# A Minibinder for an Oomycete Trafficking Subunit

The starting design is a 67-residue minibinder whose first strand pairs with an exposed strand of the target, while its helix lies across a neighbouring target helix. The target is a trafficking protein particle complex subunit from Oomycota, possibly just one domain of it.

Target: MIYNLYIFNRAGACLLYEEWNRSSDAMTLSDAEEEKRLMFGLIFSLKEFLRKMAPTASTTSSQSLKTFKTDTYTCHHLETASGLRFILTSDNNTGDLQDVLQHLYGNLYVELVTKNPVHDAKSTKPIKCKLFRHSVRQYMESLPCFR

Starting design: MNISAELKFYEKDGKESVRIIIRDDEGRILLVVPAEKPDGTPDDDGDEELNRIIIRAYKLYKRMKRR

Folding the sequences together gives this model.
């Protein structure tokens, strides 16, 4: 079961947040913003901690954080060359989602957002492209592991 | 090298504790990091990033557990 999608830019601005398959409890705007801050901060701190563990002579591309797991959930992480971070959260029974993250980036974000002539790559504002948001939803709902 | 991190929250002597397990692509344990207390008290070894990881992961774990 897949719960959330986060897309962050390099600076930690949340460009997209989607929530699925959770209780119908109304999440306040304050609660959603806190989750975004905690998630970005967690992934950033993990990345920095792992960087410190690398020998100074080793290649920097040899350490890539792919998953972060707890007893109740798994975060699946993709960092792009431009410093975007795609994060999916799931239960611990969903399995590997790296191909899903690559599709969201390469087939949806690149094609529908980056290649859009009105796209501002420097924007820190949320992605408003309805086609992108709809395509993300359609793709995610088509996955066998979504529910 | 692809890295996976696992936070394990457990109870010992009536206190919640946390451990971080770092693994490679083959699932081999590369590192096991002893937990700090979830109350936000930092480890005196001076690793501020580790302390931030534990605090944020615990807060997210608590929120996810409610759902």

All structures and outcomes here come from computer predictions, and none from experiment.

The binder's first strand hydrogen bonds along the target backbone from S62 to K69. Its helix and other strands cover the target's hydrophobic L38, L42, L46, F49, L50 and M53, and its tail reaches target E19 and R22. Each step mutates the working design, the best binder so far, and is compared with it.

## The sheet face and the tail

Problem 1. Binder V33, in the third strand, rests on target F49. What does V33→Y do?

Solution. Computed binding stays about level, so valine remains. The tyrosine reaches target M53 as well as F49, but a few contacts elsewhere drop away, perhaps offsetting the gain.

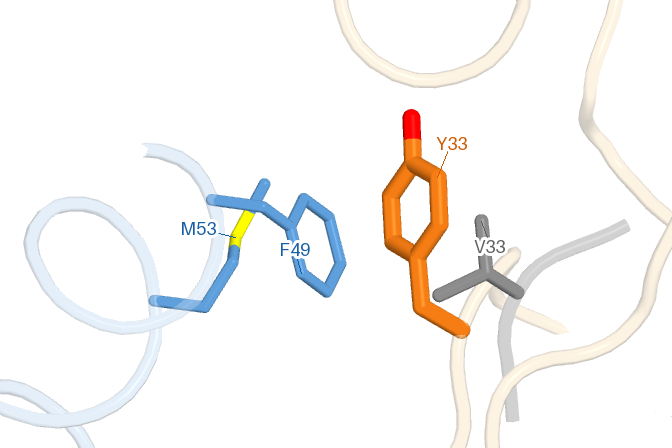
V33→Y beside target F49 and M53, with the old side chain gray, the new one orange and target residues blue. The close-ups each come from a single predicted structure, whose polar contacts are dashed; the text follows the consensus of the predictions, so the two can differ.

Problem 2. The binder's terminal R67 forms a salt bridge with target E19 but also lies against the like charge of target R22. How does R67→Y fare?

Solution. Predicted affinity hardly moves, and the mutation is set aside. Tyrosine packs against target Y3, N21 and R22 and hydrogen bonds to R22, apparently an even trade for the mixed electrostatics of arginine.

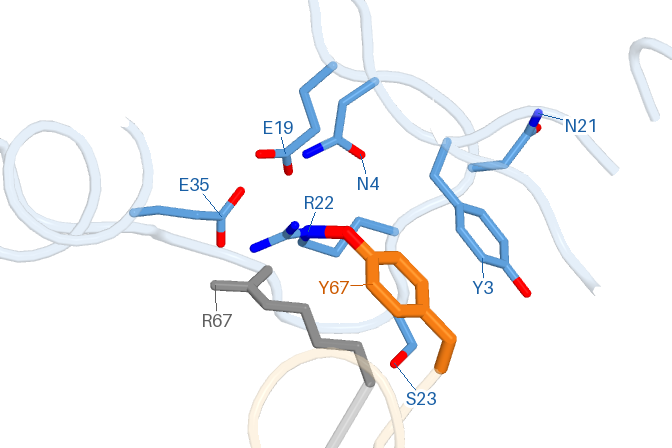
R67→Y near target Y3, E19, N21 and R22.

Problem 3. With the same arginine still between target E19 and R22, what about R67→I?

Solution. Computed binding goes up, and I67 enters the working design. It packs on target Y3 and R22, while binder Y61 gains contacts with target T70 and D71. Tyrosine also removes the repulsion, so the advantage may lie in the fit of a compact, nonpolar side chain.

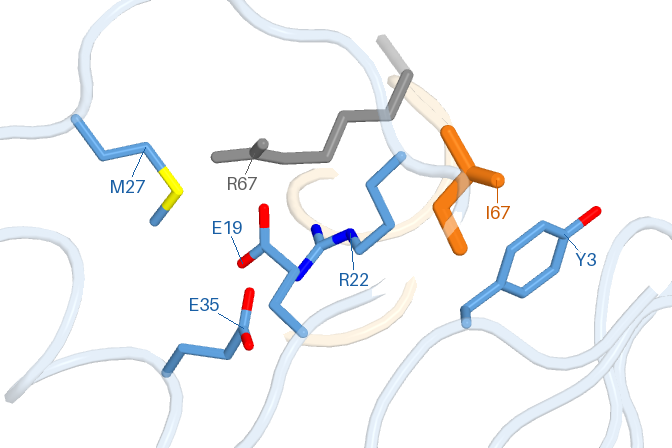
R67→I near target Y3, E19 and R22.

## The paired strand and its surroundings

Problem 4. Binder M1 pairs with the backbone of target S62 and S64. Binder I3 pairs with target S64 and K66 and touches L65, while the helix residue Y61 contacts target T70 and D71. What follows from M1→R, I3→Y and Y61→H together?

Solution. The design is predicted to bind better, and all three are kept. The pairing holds, R1 touches target Q63, and the new tyrosine lies against target L50 and Q63. H61 has no stable partner, while binder R66 picks up a salt bridge to target E19. Fuller packing beside the strand may help, though no mutation can be credited separately.

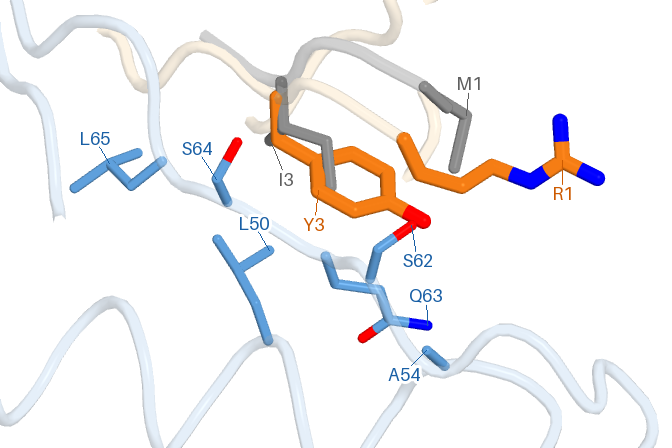
I3→Y and M1→R near target L50, S62, Q63 and S64.

Problem 5. Binder R66 now bridges to target E19, sits near the positive R22, and touches S23 and M27. Does R66→N change anything?

Solution. The modelled interface is about as good as before, and arginine stays. Asparagine hydrogen bonds to target R22 and the S23 backbone. Losing an attraction and a repulsion together probably balances out.

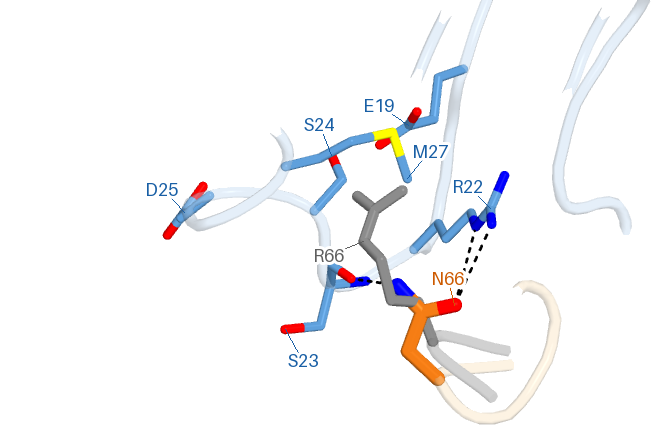
R66→N near target E19, R22, S23 and M27.

Problem 6. Binder N2 contacts target S64 and K66, and binder S4 only grazes target L65 and T67. Binder A5 pairs with target T67 and K69 and touches F68, while binder K59 rests on target L38. What happens with N2→E, S4→D, A5→V and K59→E?

Solution. Predicted affinity is higher, and the working design takes all four. E2 lies against target K66, D4 hydrogen bonds to target T67, V5 packs on target L65 and F68, and E59 still touches target L38. Valine suits strands and may fill this hydrophobic space more fully, and the acids may complement nearby target lysines. Their individual shares are unknown.

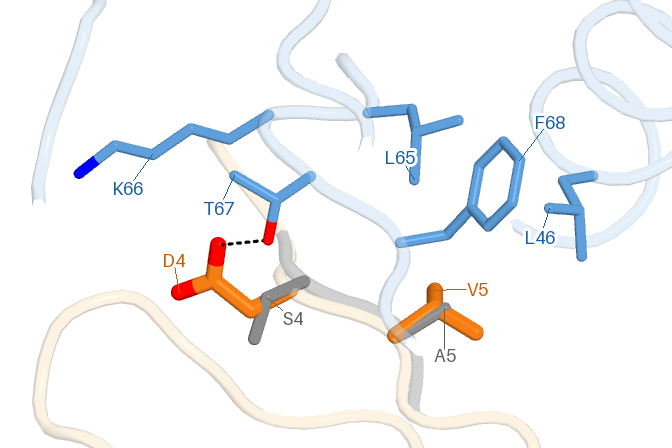
A5→V and S4→D beside target L65, K66, T67 and F68.

## The hydrophobic centre and the helix

Problem 7. Binder V5 touches target L65 and F68, and binder L31 touches target F49 and M53. On the binder helix, E49 bridges to target K52 and A57 faces target L42. What is the effect of V5→I, L31→I, E49→G and A57→E?

Solution. Computed binding goes down sharply, and none is adopted. I5 adds target L46 and L50, but I31 loses target F49 and G49 makes no lasting contact. E57 hydrogen bonds to target Y73 while placing a charge against L42. That charge could be costly, as could a glycine loosening the helix, but the causes are not separated.

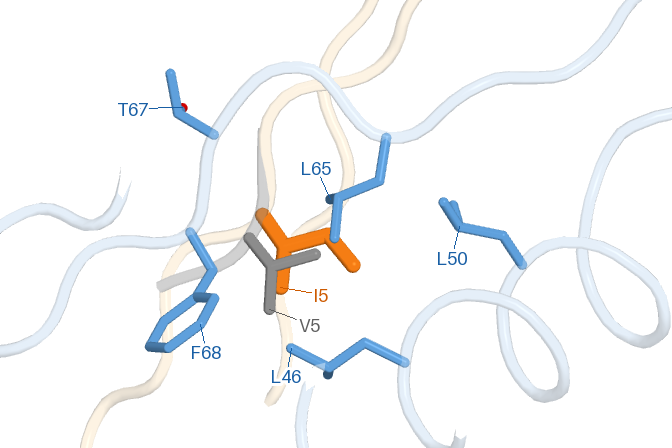
V5→I among target L46, L50, L65 and F68.

Problem 8. Besides binder E49 on target K52 and binder A57 on target L42, the binder's R63 bridges to target D31 and its R66 to target E19. How do E49→R, A57→Q, R63→A and R66→W fare?

Solution. The design is predicted to bind far worse and is dropped. The binder shifts position, R49 and A63 have no steady partners, and W66 settles on target R22, Y73 and T89. Q57 still meets target L42. Three salt bridges vanish at once, and position 57 again becomes larger and polar; either could contribute.

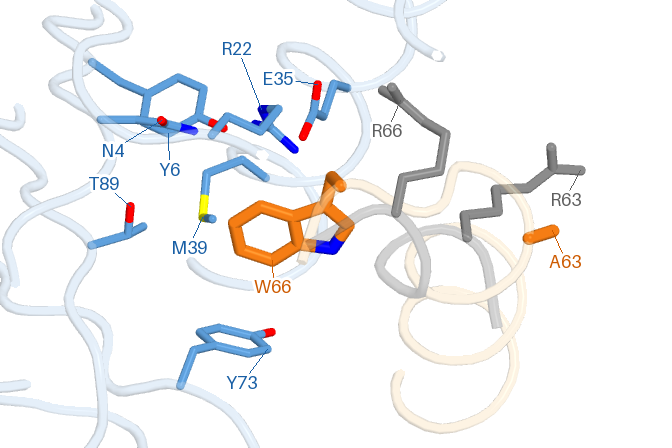
R66→W and R63→A near target R22, E35, Y73 and T89, with the old binder laid onto the new pose.

Problem 9. Binder I54 has no regular target contact, binder M64 touches target E35 and Y73, and binder I67 touches target Y3 and Y73. What do I54→V, M64→Y and I67→R bring?

Solution. The modelled interface deteriorates, so the working design stands. V54 stays out of contact. Y64 packs among target Y3, R22, Y73 and T89 and hydrogen bonds to N4 and T89, but binder R56 loses its hydrogen bonds. R67 returns beside target R22 without its old salt bridge. That repulsion is a plausible cost, consistent with step 3.

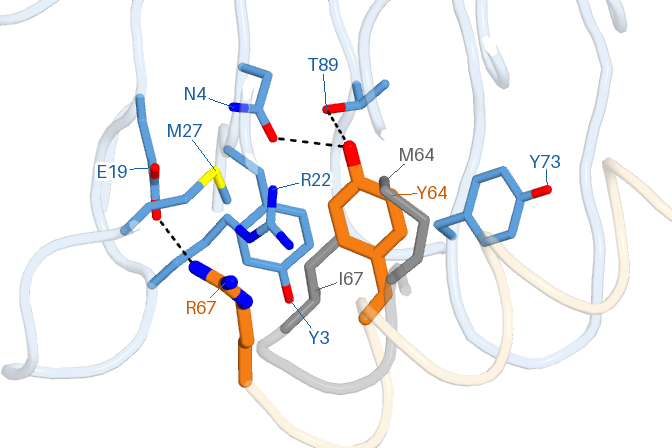
M64→Y and I67→R near target Y3, R22, Y73 and T89.

Problem 10. Binder R63 bridges to target D31 and touches E34. What does R63→K do?

Solution. Predicted affinity is essentially unchanged, and R63 is retained. Lysine keeps both contacts and also touches target E35, suggesting that either long, positive side chain suits this acidic patch.

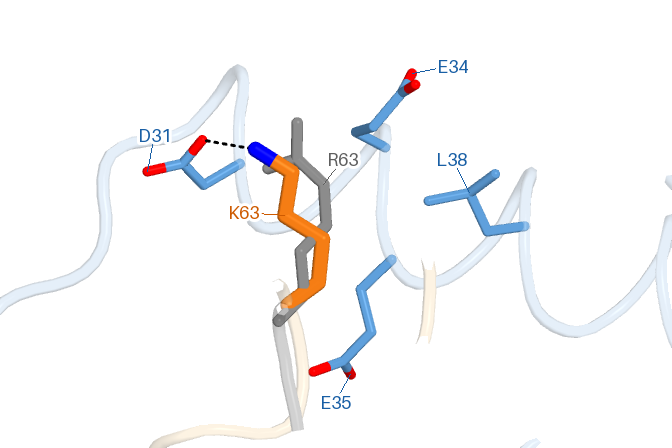
R63→K beside target D31, E34 and E35.

## Along the strand and across the helix

Problem 11. Binder V5 pairs with the backbone of target T67 and K69 and packs on L65 and F68. What happens with V5→K?

Solution. Predicted affinity is much lower, and valine stays. Lysine lies among target L50, L65 and F68, the backbone bond to T67 disappears, and binder R1 loses its pairing. Burying a charge among hydrophobic residues probably prises the strands apart.

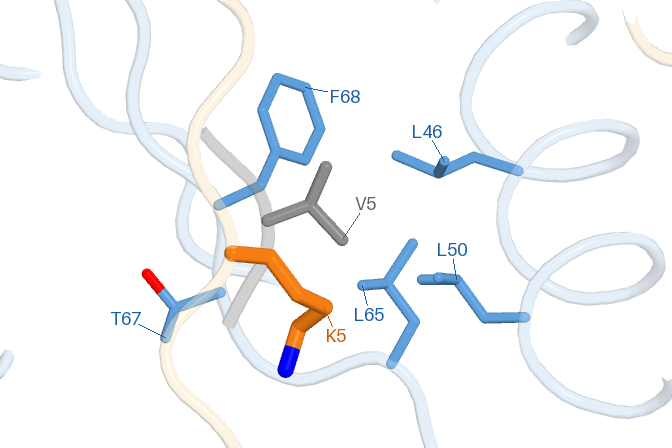
V5→K among target L50, L65, T67 and F68.

Problem 12. The binder's R1 pairs with target S62 and S64, its E2 touches target K66, its Y3 lies on target L50 and Q63, and its R66 bridges to target E19. What comes of R1→T, E2→L, Y3→H and R66→Q?

Solution. Computed binding goes down steeply, and the set is discarded. Yet T1 still pairs, L2 touches target S64 and K66, and H3 keeps the tyrosine's partners. Q66 merely brushes target S23, and binder M64 and I67 each lose a contact. The tail may be loosening, but these contacts do not explain so large a fall.

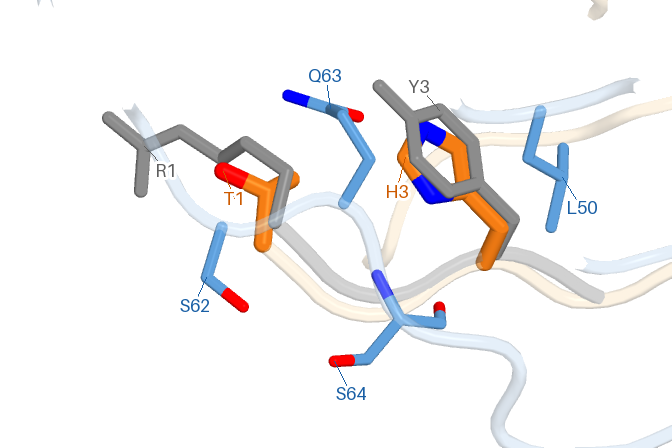
Y3→H and R1→T near target L50, S62, Q63 and S64.

Problem 13. Binder R1 pairs with target S62 and S64, binder Y3 contacts target L50 and Q63, and binder D4 hydrogen bonds to target T67. How do R1→N, Y3→M and D4→H compare?

Solution. The design is predicted to bind about equally well, and nothing is carried forward. N1 loses its pairing, but M3 still covers target L50, H4 keeps the bond to target T67, and binder E2 gains a salt bridge to target K66. The strand's tip seems able to fray when the rest holds.

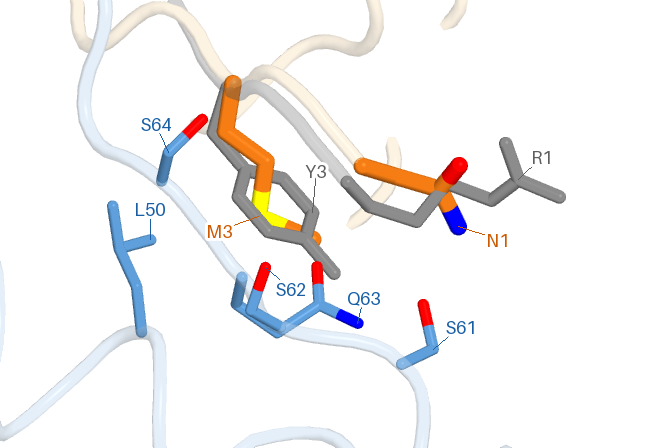
Y3→M and R1→N near target L50, S62, Q63 and S64.

Problem 14. Binder I53, in the helix, packs on target S45 and F49. What does I53→W do?

Solution. The modelled interface deteriorates badly, so isoleucine remains. Tryptophan contacts target L42, S45 and L46 but leaves F49, which binder I22 and L31 also lose. The large ring probably disrupts a close-fitting cluster around target F49.

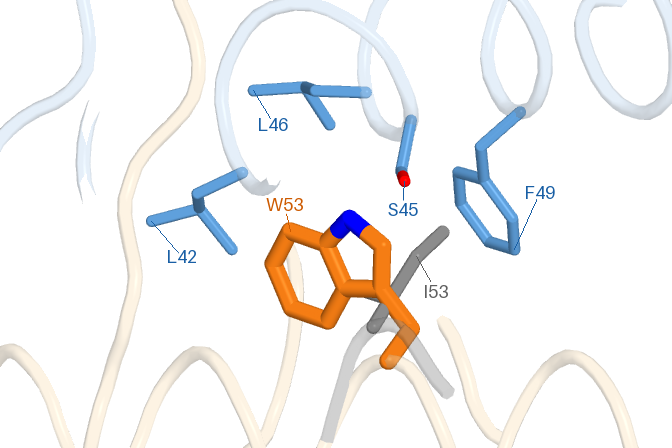
I53→W beside target L42, S45, L46 and F49.

Problem 15. Binder R1 makes backbone hydrogen bonds with target S62 and S64. Does R1→K matter?

Solution. Computed binding holds steady, and R1 stays. Lysine makes the same bonds, as expected for a position that works mainly through its backbone.

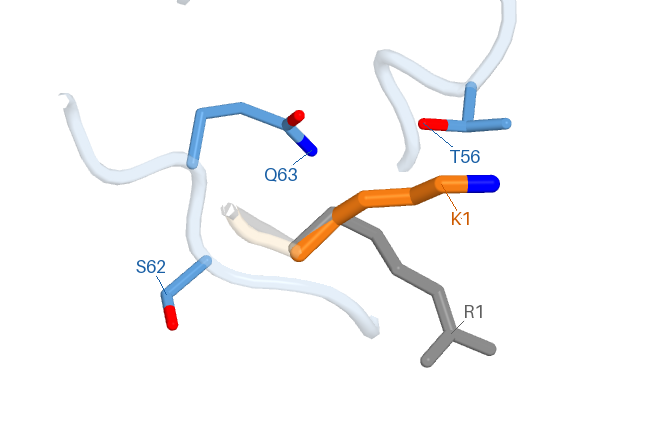
R1→K near target S62 and Q63.

Problem 16. Binder R1 pairs with the target strand, binder E49 bridges to target K52, and binder R56 hydrogen bonds to target G41 and S45. What follows from R1→M, E49→I and R56→Y?

Solution. Predicted affinity is much the same, leaving the working design as it is. M1 keeps the pairing, I49 packs on target E48, F49 and K52, and Y56 lies over target L38, G41 and L42. Added packing appears to compensate for the lost polar bonds.

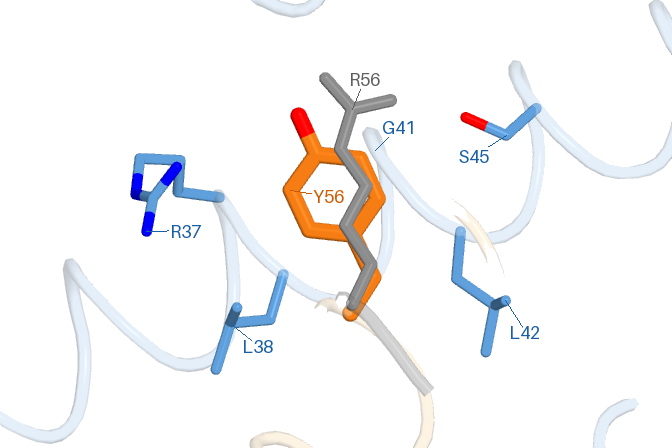
R56→Y near target L38, G41, L42 and S45.

Problem 17. Binder D4 hydrogen bonds to target T67, while binder E49 and R66 bridge to target K52 and E19, respectively. What about D4→T, E49→I and R66→N?

Solution. The modelled interface neither improves nor deteriorates appreciably, and the mutations are not taken up. T4 touches target K66, I49 again packs around target F49, and N66 hydrogen bonds to target R22 and S23. Both salt bridges seem replaceable when other contacts take over.

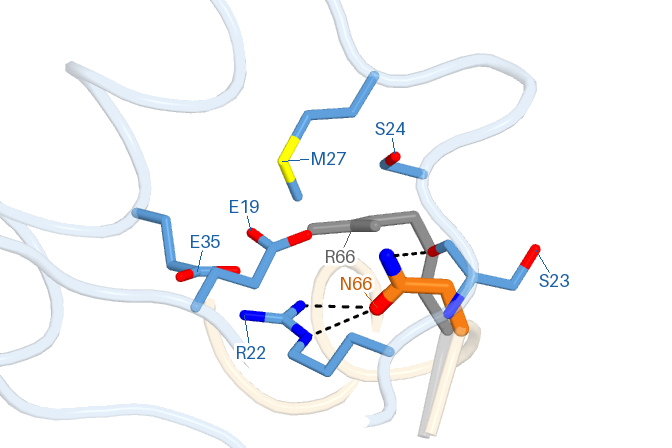
R66→N near target E19, R22 and S23.

## What this target wants

The best design comes from step 6 and carries M1→R, N2→E, I3→Y, S4→D, A5→V, K59→E, Y61→H and R67→I. It is predicted to bind far better than the start, with a confidently modelled interface.

Final design: REYDVELKFYEKDGKESVRIIIRDDEGRILLVVPAEKPDGTPDDDGDEELNRIIIRAYELHKRMKRI

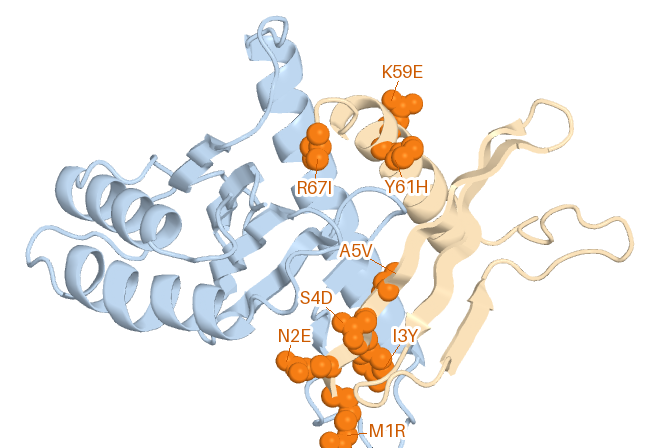
The final complex, with the target pale blue, the binder pale orange and side chains that differ from the start as orange spheres.

The predictions favor a binder strand paired along target S64 to K69, with a sizeable residue such as tyrosine or methionine at position 3 over target L50, and valine at position 5 against target L65 and F68. They also favor aliphatic packing around target F49, supplied by binder I22, L31, V33 and I53. Along the helix, the best model places small A57 on target L42, L60 on target L38 and M39, and a positive residue at 63 by target D31. Isoleucine is the preferred tail residue at 67.

Binder positions 1, 4, 49, 56 and 66 tolerate some variety in these models. The clearest things to avoid are lysine at 5 and tryptophan at 53, each of which greatly lowers predicted affinity on its own. Larger polar residues at 57 are also suspect, although they appear only alongside other mutations.